The target is a TauD/TfdA-like domain-containing protein from Bacteroidota.

Target sequence: MTEQELISLKERGWTEFQSGSSDNELISIASKIGKVLNHPNGQSVFTLKPKAKNEQGVGTFSDKYGFGNFPFHTDTAFLKKPARFILMHSSEPSDCSTTIIFKKDFWNLLDEKDKSNAERSVYLVKTHKERFYTSFVFRENNVEGIKYDPACMHPFNASAKEFDQTFREILKVVKPKNVQWNGNKTVLIDNWKSLHGRSSAKNDTKRELKRIYIN

Starting minibinder sequence: DIKFSSDPSELSKALKRALNEAPNLDYYYAAVSAFVDLYESDRDAAKEVYENVFGNDDDEEFEKMAEHFKSRR

Co-folded model of the target and the binder:
Amino acid sequence: MTEQELISLKERGWTEFQSGSSDNELISIASKIGKVLNHPNGQSVFTLKPKAKNEQGVGTFSDKYGFGNFPFHTDTAFLKKPARFILMHSSEPSDCSTTIIFKKDFWNLLDEKDKSNAERSVYLVKTHKERFYTSFVFRENNVEGIKYDPACMHPFNASAKEFDQTFREILKVVKPKNVQWNGNKTVLIDNWKSLHGRSSAKNDTKRELKRIYIN
Amino acid sequence: DIKFSSDPSELSKALKRALNEAPNLDYYYAAVSAFVDLYESDRDAAKEVYENVFGNDDDEEFEKMAEHFKSRR
């Protein structure tokens, strides 16, 4: 990782480069950015494996979240302090891309009432382990971030319900950045300043994606 | 400078408005701050405000909402 790539992460909210695939190499890269965190299962490097065949049409969420079949979200929204950065790596090429929408690009599409609703929003976080209240906009260490995960964040107050309706429409019209997985690639994303998802490519291979959370 | 009474009835009205129809964000933060101050000085009075605003009396949900408001102050 070059100094230019680190600057790109801090200023644009993302960067990409080629690297080796070993856990030690990825941890070394992540450690140059910040503190390496554990996933909820206790591992610092988490391996995402391809889904089983014929796992289509089961979800009730795909129609609610706009273009593509995968909802945009931030990672670790079930934590009071979400991970700041996400490192992702794939050694193999894939037709499925990662999509990114930056706060700075969609925030300008909101009027002042919508921005106020986001600020005043109350969401209930519900998982089998976590239950607490949060907002779309949060502050930690004098840095403002966003969190949004429709899988675990449920609108609770009127401001959240109104914002959530508007935001779902915004997500349909904002043009995402597409990141192509073309082999031996590392991607870093600012998880506090963007949402990410997956493009509509349906021909998944047995690609393994490695992930590290960083503060 | 907006400042709200610690009286549960008056604060309930202010907090309801702050969460749903606040005229500006200063109003919102003042109401949230007043609730947190009451929670820290008189938890039972804060519980009454919570019940009035959210329409439930679950102790666990109350404590979680109080924690949320503390993070917003």

All structures and outcomes here are computed from predicted interfaces rather than measured.

In simulations of the complex, the p.Leu25Val variant binds far less favorably than the starting sequence. Leu25, in the binder's second helix, rests against target Glu119 and Arg120, whereas the valine variant has no reliable predicted placement. A shorter side chain that branches near the backbone may fail to reach this patch.

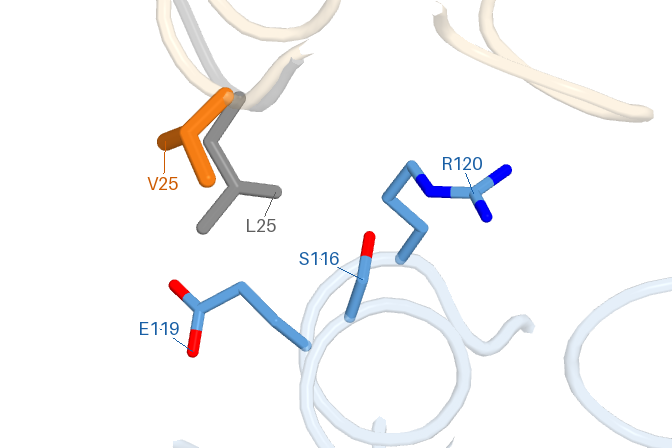
p.Leu25Val overlaid on the parent pose, with the old side chain in gray, the new one in orange, and target Ser116, Glu119 and Arg120 in blue. In every panel, a dashed line is a polar contact in that particular model; a bond that most other predictions lack is treated as absent in the text.

Changing the binder by p.Leu19Asn + p.Asn20Gln greatly impairs predicted binding. In the first helix, Leu19 hydrogen-bonds through its backbone to target Asn157 and Ser159, while Asn20 bonds to the backbone of target Ala158. The variant cannot be placed with confidence, and neither substitution can be blamed alone.

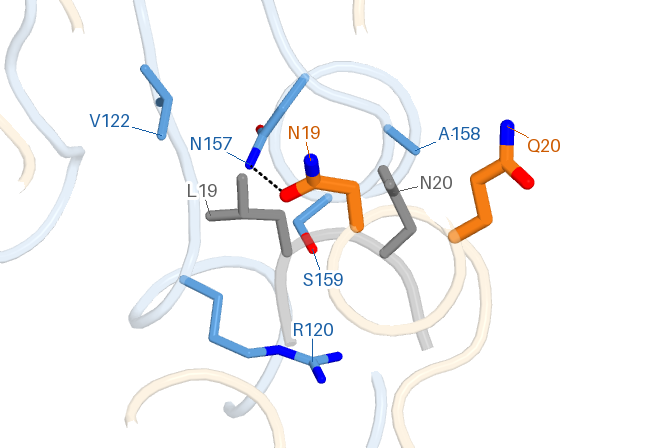
p.Leu19Asn + p.Asn20Gln beside target Asn157, Ala158 and Ser159.

When p.Asp1Ser + p.Glu67Asp is introduced, predicted binding improves greatly, and this becomes the parent sequence. Binder position 1 makes no lasting target contact before or after, and position 67, in the fourth helix, only grazes target Lys80 either way. Binder Asn20 even loses its hydrogen bond to Ala158, so the contacts do not explain the gain.

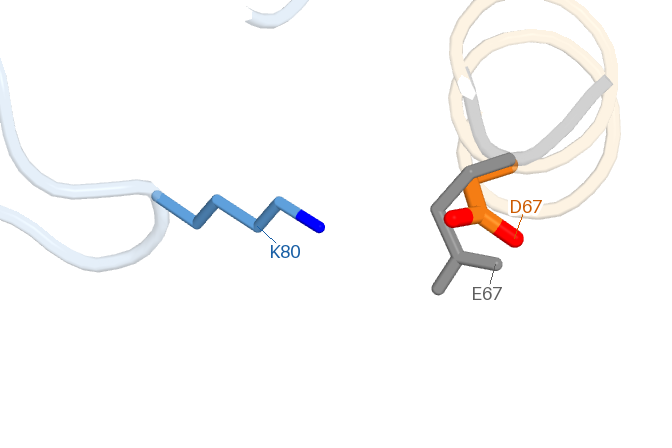
p.Glu67Asp near target Lys80.

The modelled interaction of the p.Tyr28Phe + p.Asn56Asp variant loses strength against the parent sequence. The binder docks differently, and its second-helix ring at 28 leaves target Arg120 for Val122, Tyr133 and Phe156. Loop position 56 has no stable contact in either form. The new arrangement may simply fit less well.

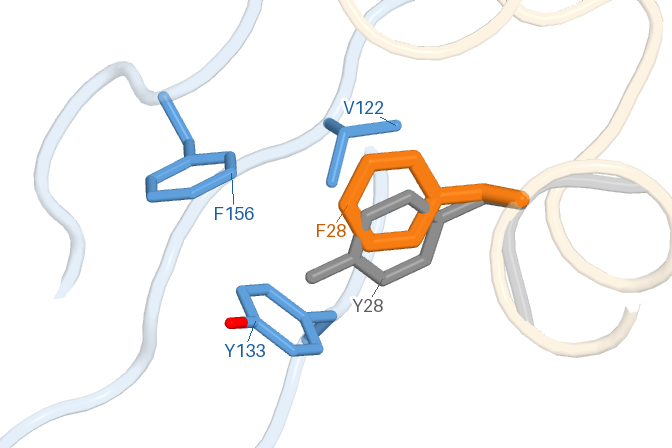
p.Tyr28Phe with target Val122, Tyr133 and Phe156, the old binder overlaid on the new pose.

The variant p.Ser9Lys + p.His68Phe brings a predicted affinity gain and becomes the parent sequence. Position 9, in the first helix, stays off the interface. In the fourth helix, Phe68 keeps histidine's contacts with target Val122, Tyr133 and Thr134 and adds Ser135, although binder Leu25 loses touch with target Ser116. A larger, less polar ring plausibly covers this surface better, but its effect is not isolated.

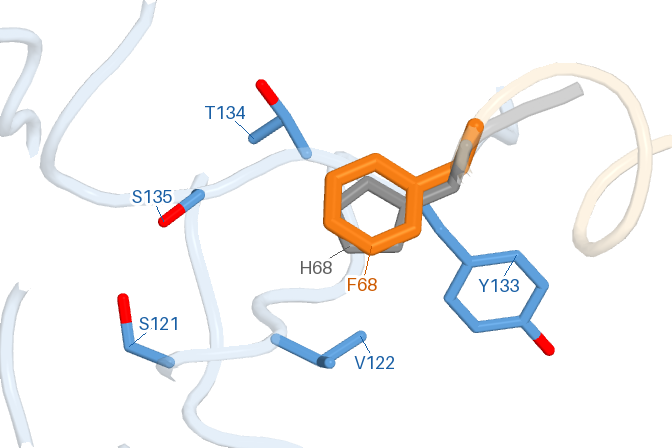
p.His68Phe against target Val122, Tyr133, Thr134 and Ser135.

Our model suggests that p.Met65Tyr severely hinders recognition of the target. Met65, in the fourth helix, nestles among target Val122, Tyr133 and Phe156. Tyrosine loses Val122, and binder residues 18 to 20 lose contacts with target Arg120, Ser159 and Ala158. Flexible methionine probably molds to this hydrophobic patch in a way that a rigid, polar-tipped ring cannot.

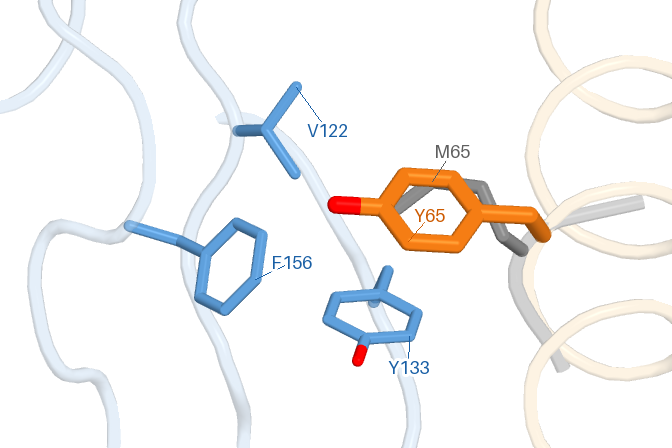
p.Met65Tyr among target Val122, Tyr133 and Phe156.

In simulations, the p.Lys64Trp variant binds far less favorably than the parent sequence. Tryptophan still lies against target Arg131 and Tyr133, but lacks lysine's hydrogen bond to the Arg131 backbone. One turn away on the fourth helix, binder Glu61 loses its salt bridge to Arg131 and hydrogen bond to Tyr133, suggesting that the bulky indole disrupts its neighbor.

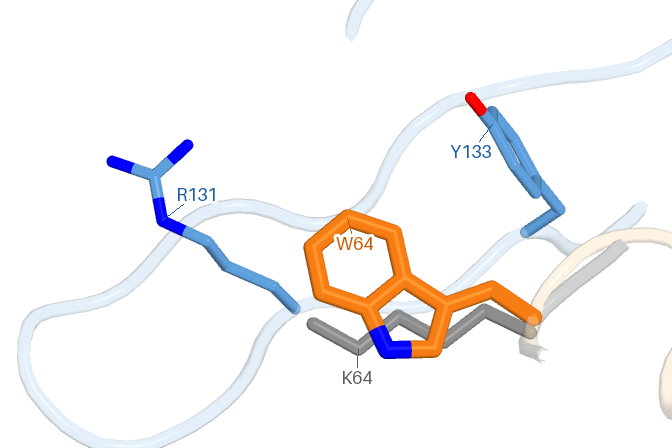
p.Lys64Trp beside target Arg131 and Tyr133.

The binder is changed by p.Leu25Thr, and a large predicted impairment follows. Threonine keeps leucine's contact with target Glu119 but loses Arg120. Like valine, it is short, beta-branched and less suited to a helix. Leucine seems better able to reach the hydrocarbon stems of both charged residues.

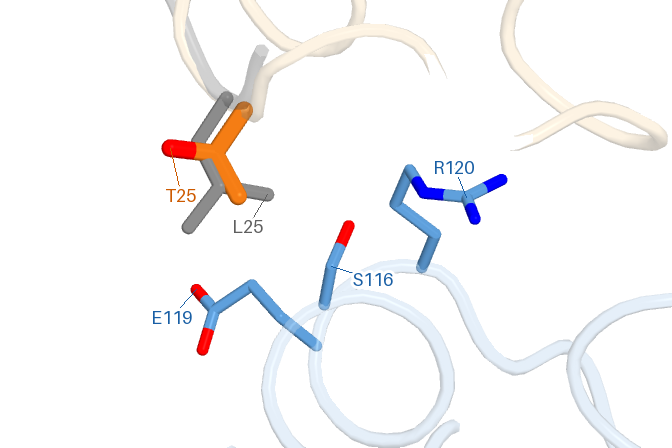
p.Leu25Thr with target Ser116, Glu119 and Arg120.

When p.Ala22Glu is introduced into the parent sequence, predicted binding improves, and the substitution is carried forward. This loop position goes from leaning on target Arg120 to forming a backbone hydrogen bond with it. Target Ser116 also gains a bond from the backbone of binder Pro23 and contact with Leu25. No salt bridge appears, so the benefit may come from a better-seated loop.

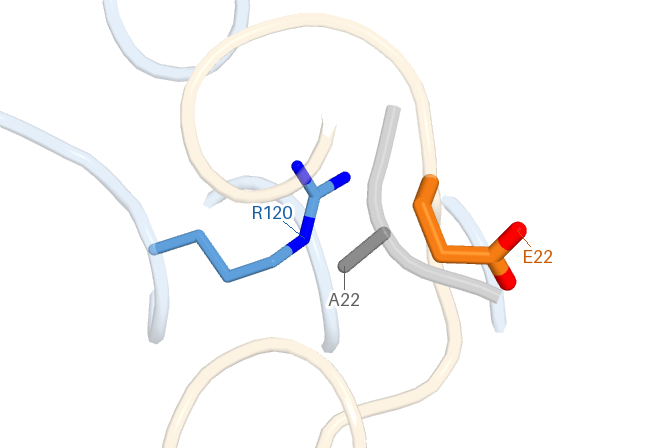
p.Ala22Glu next to target Arg120.

The modelled interaction of the p.Tyr27Phe + p.Arg72Lys variant roughly keeps the strength of the parent sequence, which stays in place. Position 27, in the second helix, has no persistent target contact. In the fourth helix, Lys72 reproduces arginine's salt bridge to target Glu119 and its hydrogen bonds to the Glu119 and Val137 backbones. Either long, positive side chain appears to serve.

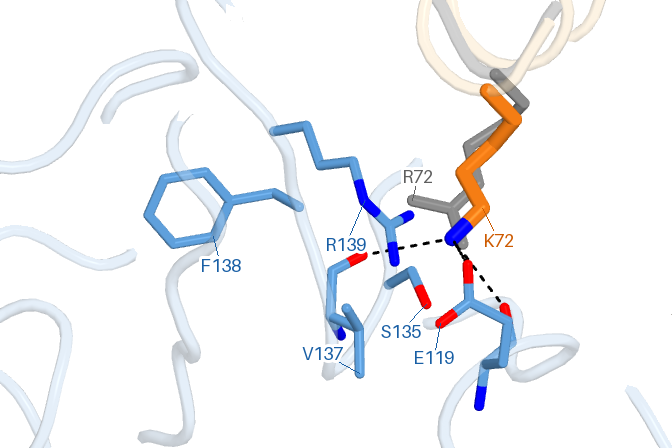
p.Arg72Lys with target Glu119, Val137 and Arg139.

For p.Ala18Phe + p.Phe68Tyr, predicted affinity is about level, and the pair is not kept. Binder Tyr68 preserves the ring's packing and adds a hydrogen bond to the backbone of target Ser121. In the first helix, the backbone bond to target Arg120 passes from position 18 to Leu19, and Asn20 switches its bond from target Ala158 to Asn157. These changes may offset one another.

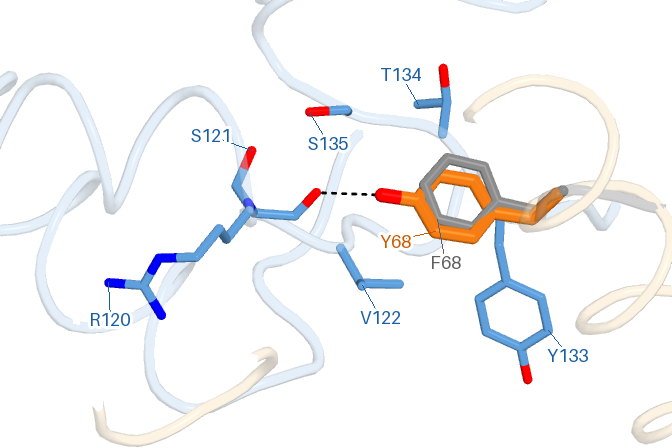
p.Phe68Tyr beside target Ser121, Val122 and Tyr133.

Our model suggests that p.Ala14Asp + p.Lys64Leu hardly affects recognition, so the parent sequence stands. First-helix position 14 remains outside the interface. Like tryptophan, Leu64 contacts target Arg131 and Tyr133 without lysine's hydrogen bond, but here binder Glu61 loses only some packing and keeps its polar links. That supports bulk as tryptophan's problem.

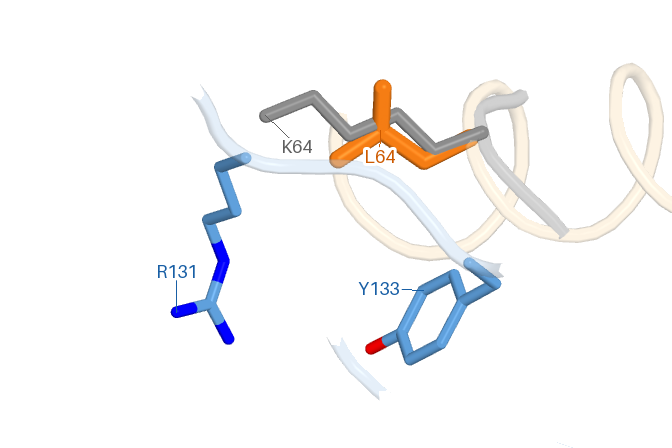
p.Lys64Leu against target Arg131 and Tyr133.

In simulations, p.Tyr28Phe alone binds about as favorably as the parent sequence and is not adopted. Both rings lie against target Arg120, so the hydroxyl looks dispensable. The earlier loss may therefore involve p.Asn56Asp, although the parent sequence has also changed since then.

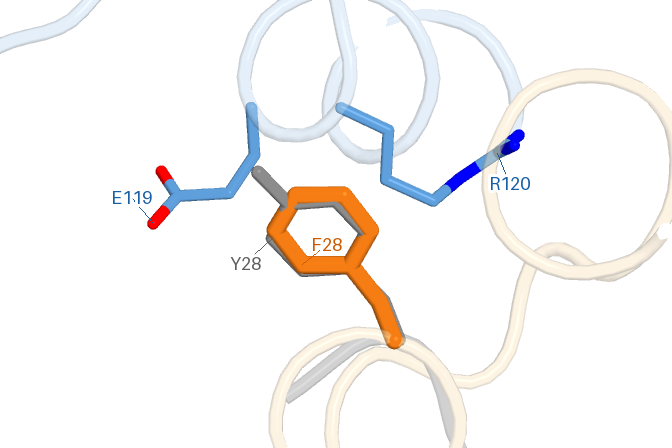
p.Tyr28Phe near target Glu119 and Arg120.

Changing the binder by p.Pro23Phe + p.Arg72Asn sharply impairs predicted binding. Loop residue Phe23 keeps the backbone bond to target Ser116 and adds packing with Lys113 and Arg120, but the pose shifts. Short, neutral Asn72 only brushes target Glu119 and Val137, forfeiting the salt bridge and hydrogen bonds. That is a likely cause, though removing proline could also unsettle the loop.

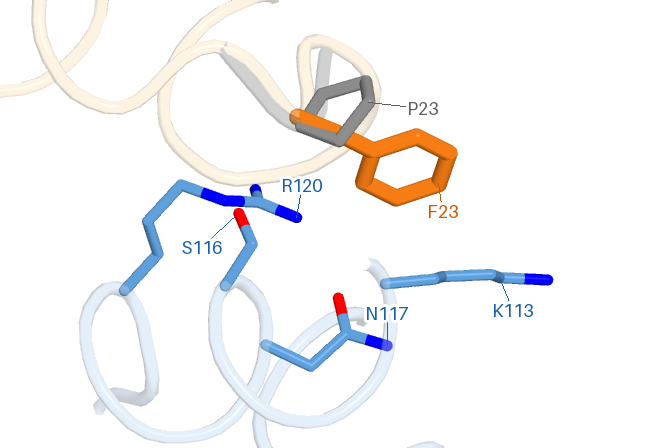
p.Pro23Phe with target Lys113, Ser116 and Arg120.

When p.Leu19Ile + p.Asn20Ile is introduced, predicted binding is greatly weakened. The backbone of binder residue 19 still bonds to target Ser159 but trades Asn157 for Arg120. Ile20 has no amide to bond with target Ala158 and loses its packing there, while binder Glu61 and Met65 also shed packing. Adjacent beta-branched residues may distort this end of the first helix.

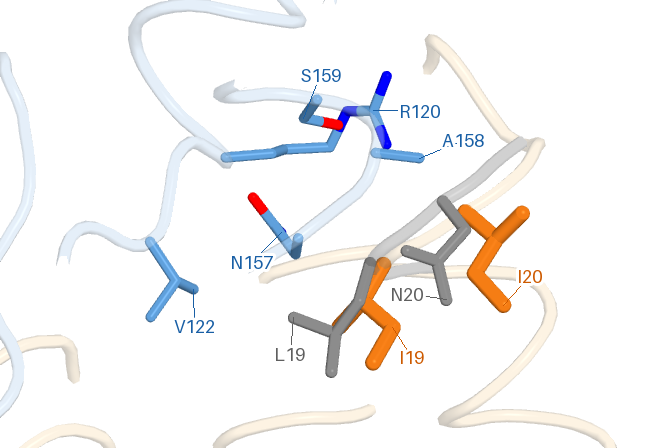
p.Leu19Ile + p.Asn20Ile near target Arg120, Asn157, Ala158 and Ser159.

The modelled interaction of the p.Ala18Trp + p.Tyr29Trp variant loses a great deal of strength. In the parent sequence, the Ala18 backbone bonds to target Arg120, and second-helix Tyr29 bonds to target Glu119 and Arg139. The variant yields no trustworthy pose, so crowding by the indoles and loss of the tyrosine hydroxyl remain only possibilities.

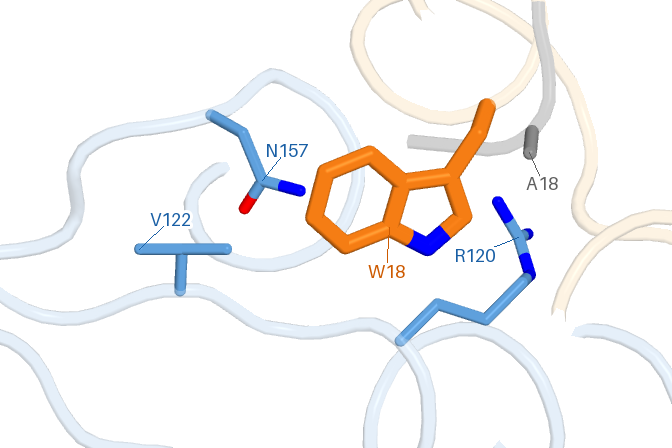
p.Ala18Trp overlaid on the parent pose, with target Arg120, Val122 and Asn157.

The variant p.Glu61Tyr + p.Phe68Ile shows a large predicted affinity loss. It removes both the charge that pairs with target Arg131 and the ring that covers target Val122 and Tyr133 through Ser135. No dependable placement emerges, and either fourth-helix substitution could be responsible.

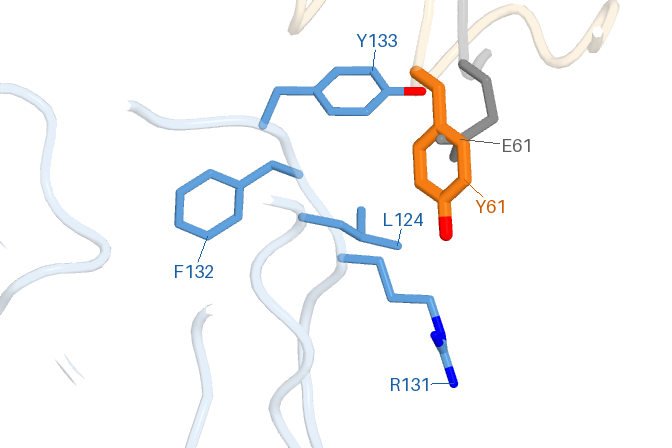
p.Glu61Tyr beside target Arg131, Phe132 and Tyr133.

Our model suggests that p.Ser41Lys leaves recognition essentially unchanged, and it is not kept. Neither residue at this second-helix position makes sustained contact with the target.

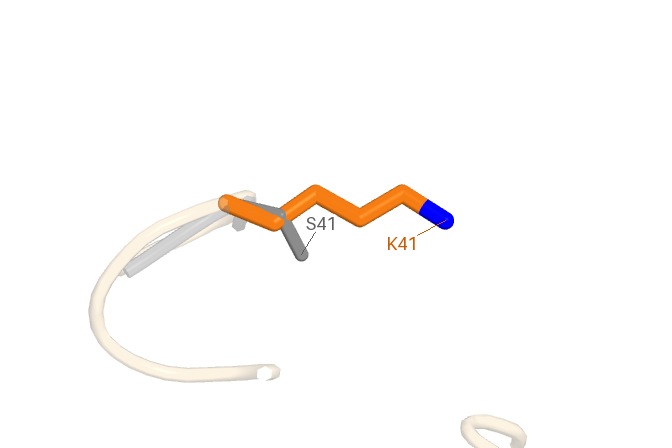
p.Ser41Lys, with no target residue close enough to draw.

The best design carries p.Asp1Ser + p.Ser9Lys + p.Ala22Glu + p.Glu67Asp + p.His68Phe. It has a confidently modelled interface and is predicted to bind far better than the starting sequence.

Final sequence: SIKFSSDPKELSKALKRALNEEPNLDYYYAAVSAFVDLYESDRDAAKEVYENVFGNDDDEEFEKMADFFKSRR

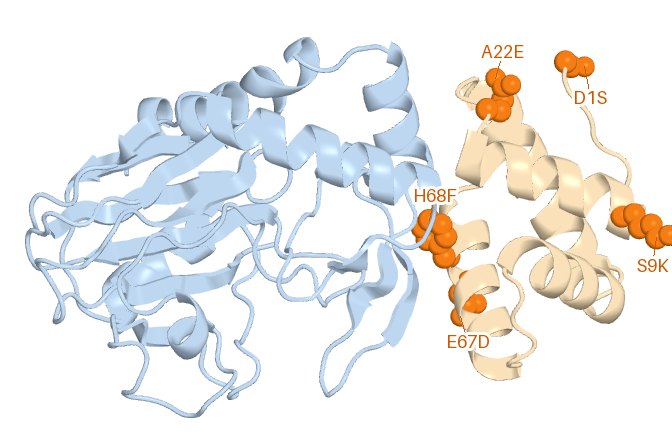
The final complex, with the target in pale blue, the binder in pale orange and the substituted side chains as orange spheres.

The predictions favor a binder whose fourth helix covers the target's Val122, Tyr133 and Phe156 patch, with flexible methionine at 65 and phenylalanine or tyrosine at 68. Charge pairs flank that patch: binder Glu61 with target Arg131, and arginine or lysine at 72 with target Glu119. Position 64 accepts lysine or leucine. Around target Glu119 and Arg120, the favored binder has leucine at 25, an aromatic ring at 28, a hydrogen-bonding Tyr29 and glutamate at loop position 22. It also retains Leu19 and Asn20 against target Asn157 to Ser159.

The predictions argue against short, beta-branched residues at 25, tryptophan at 64 and tyrosine at 65. Less certainly, because the substitutions come in pairs, they disfavor removing the charges at 61 and 72, replacing Leu19 and Asn20 together, or placing tryptophans at 18 and 29.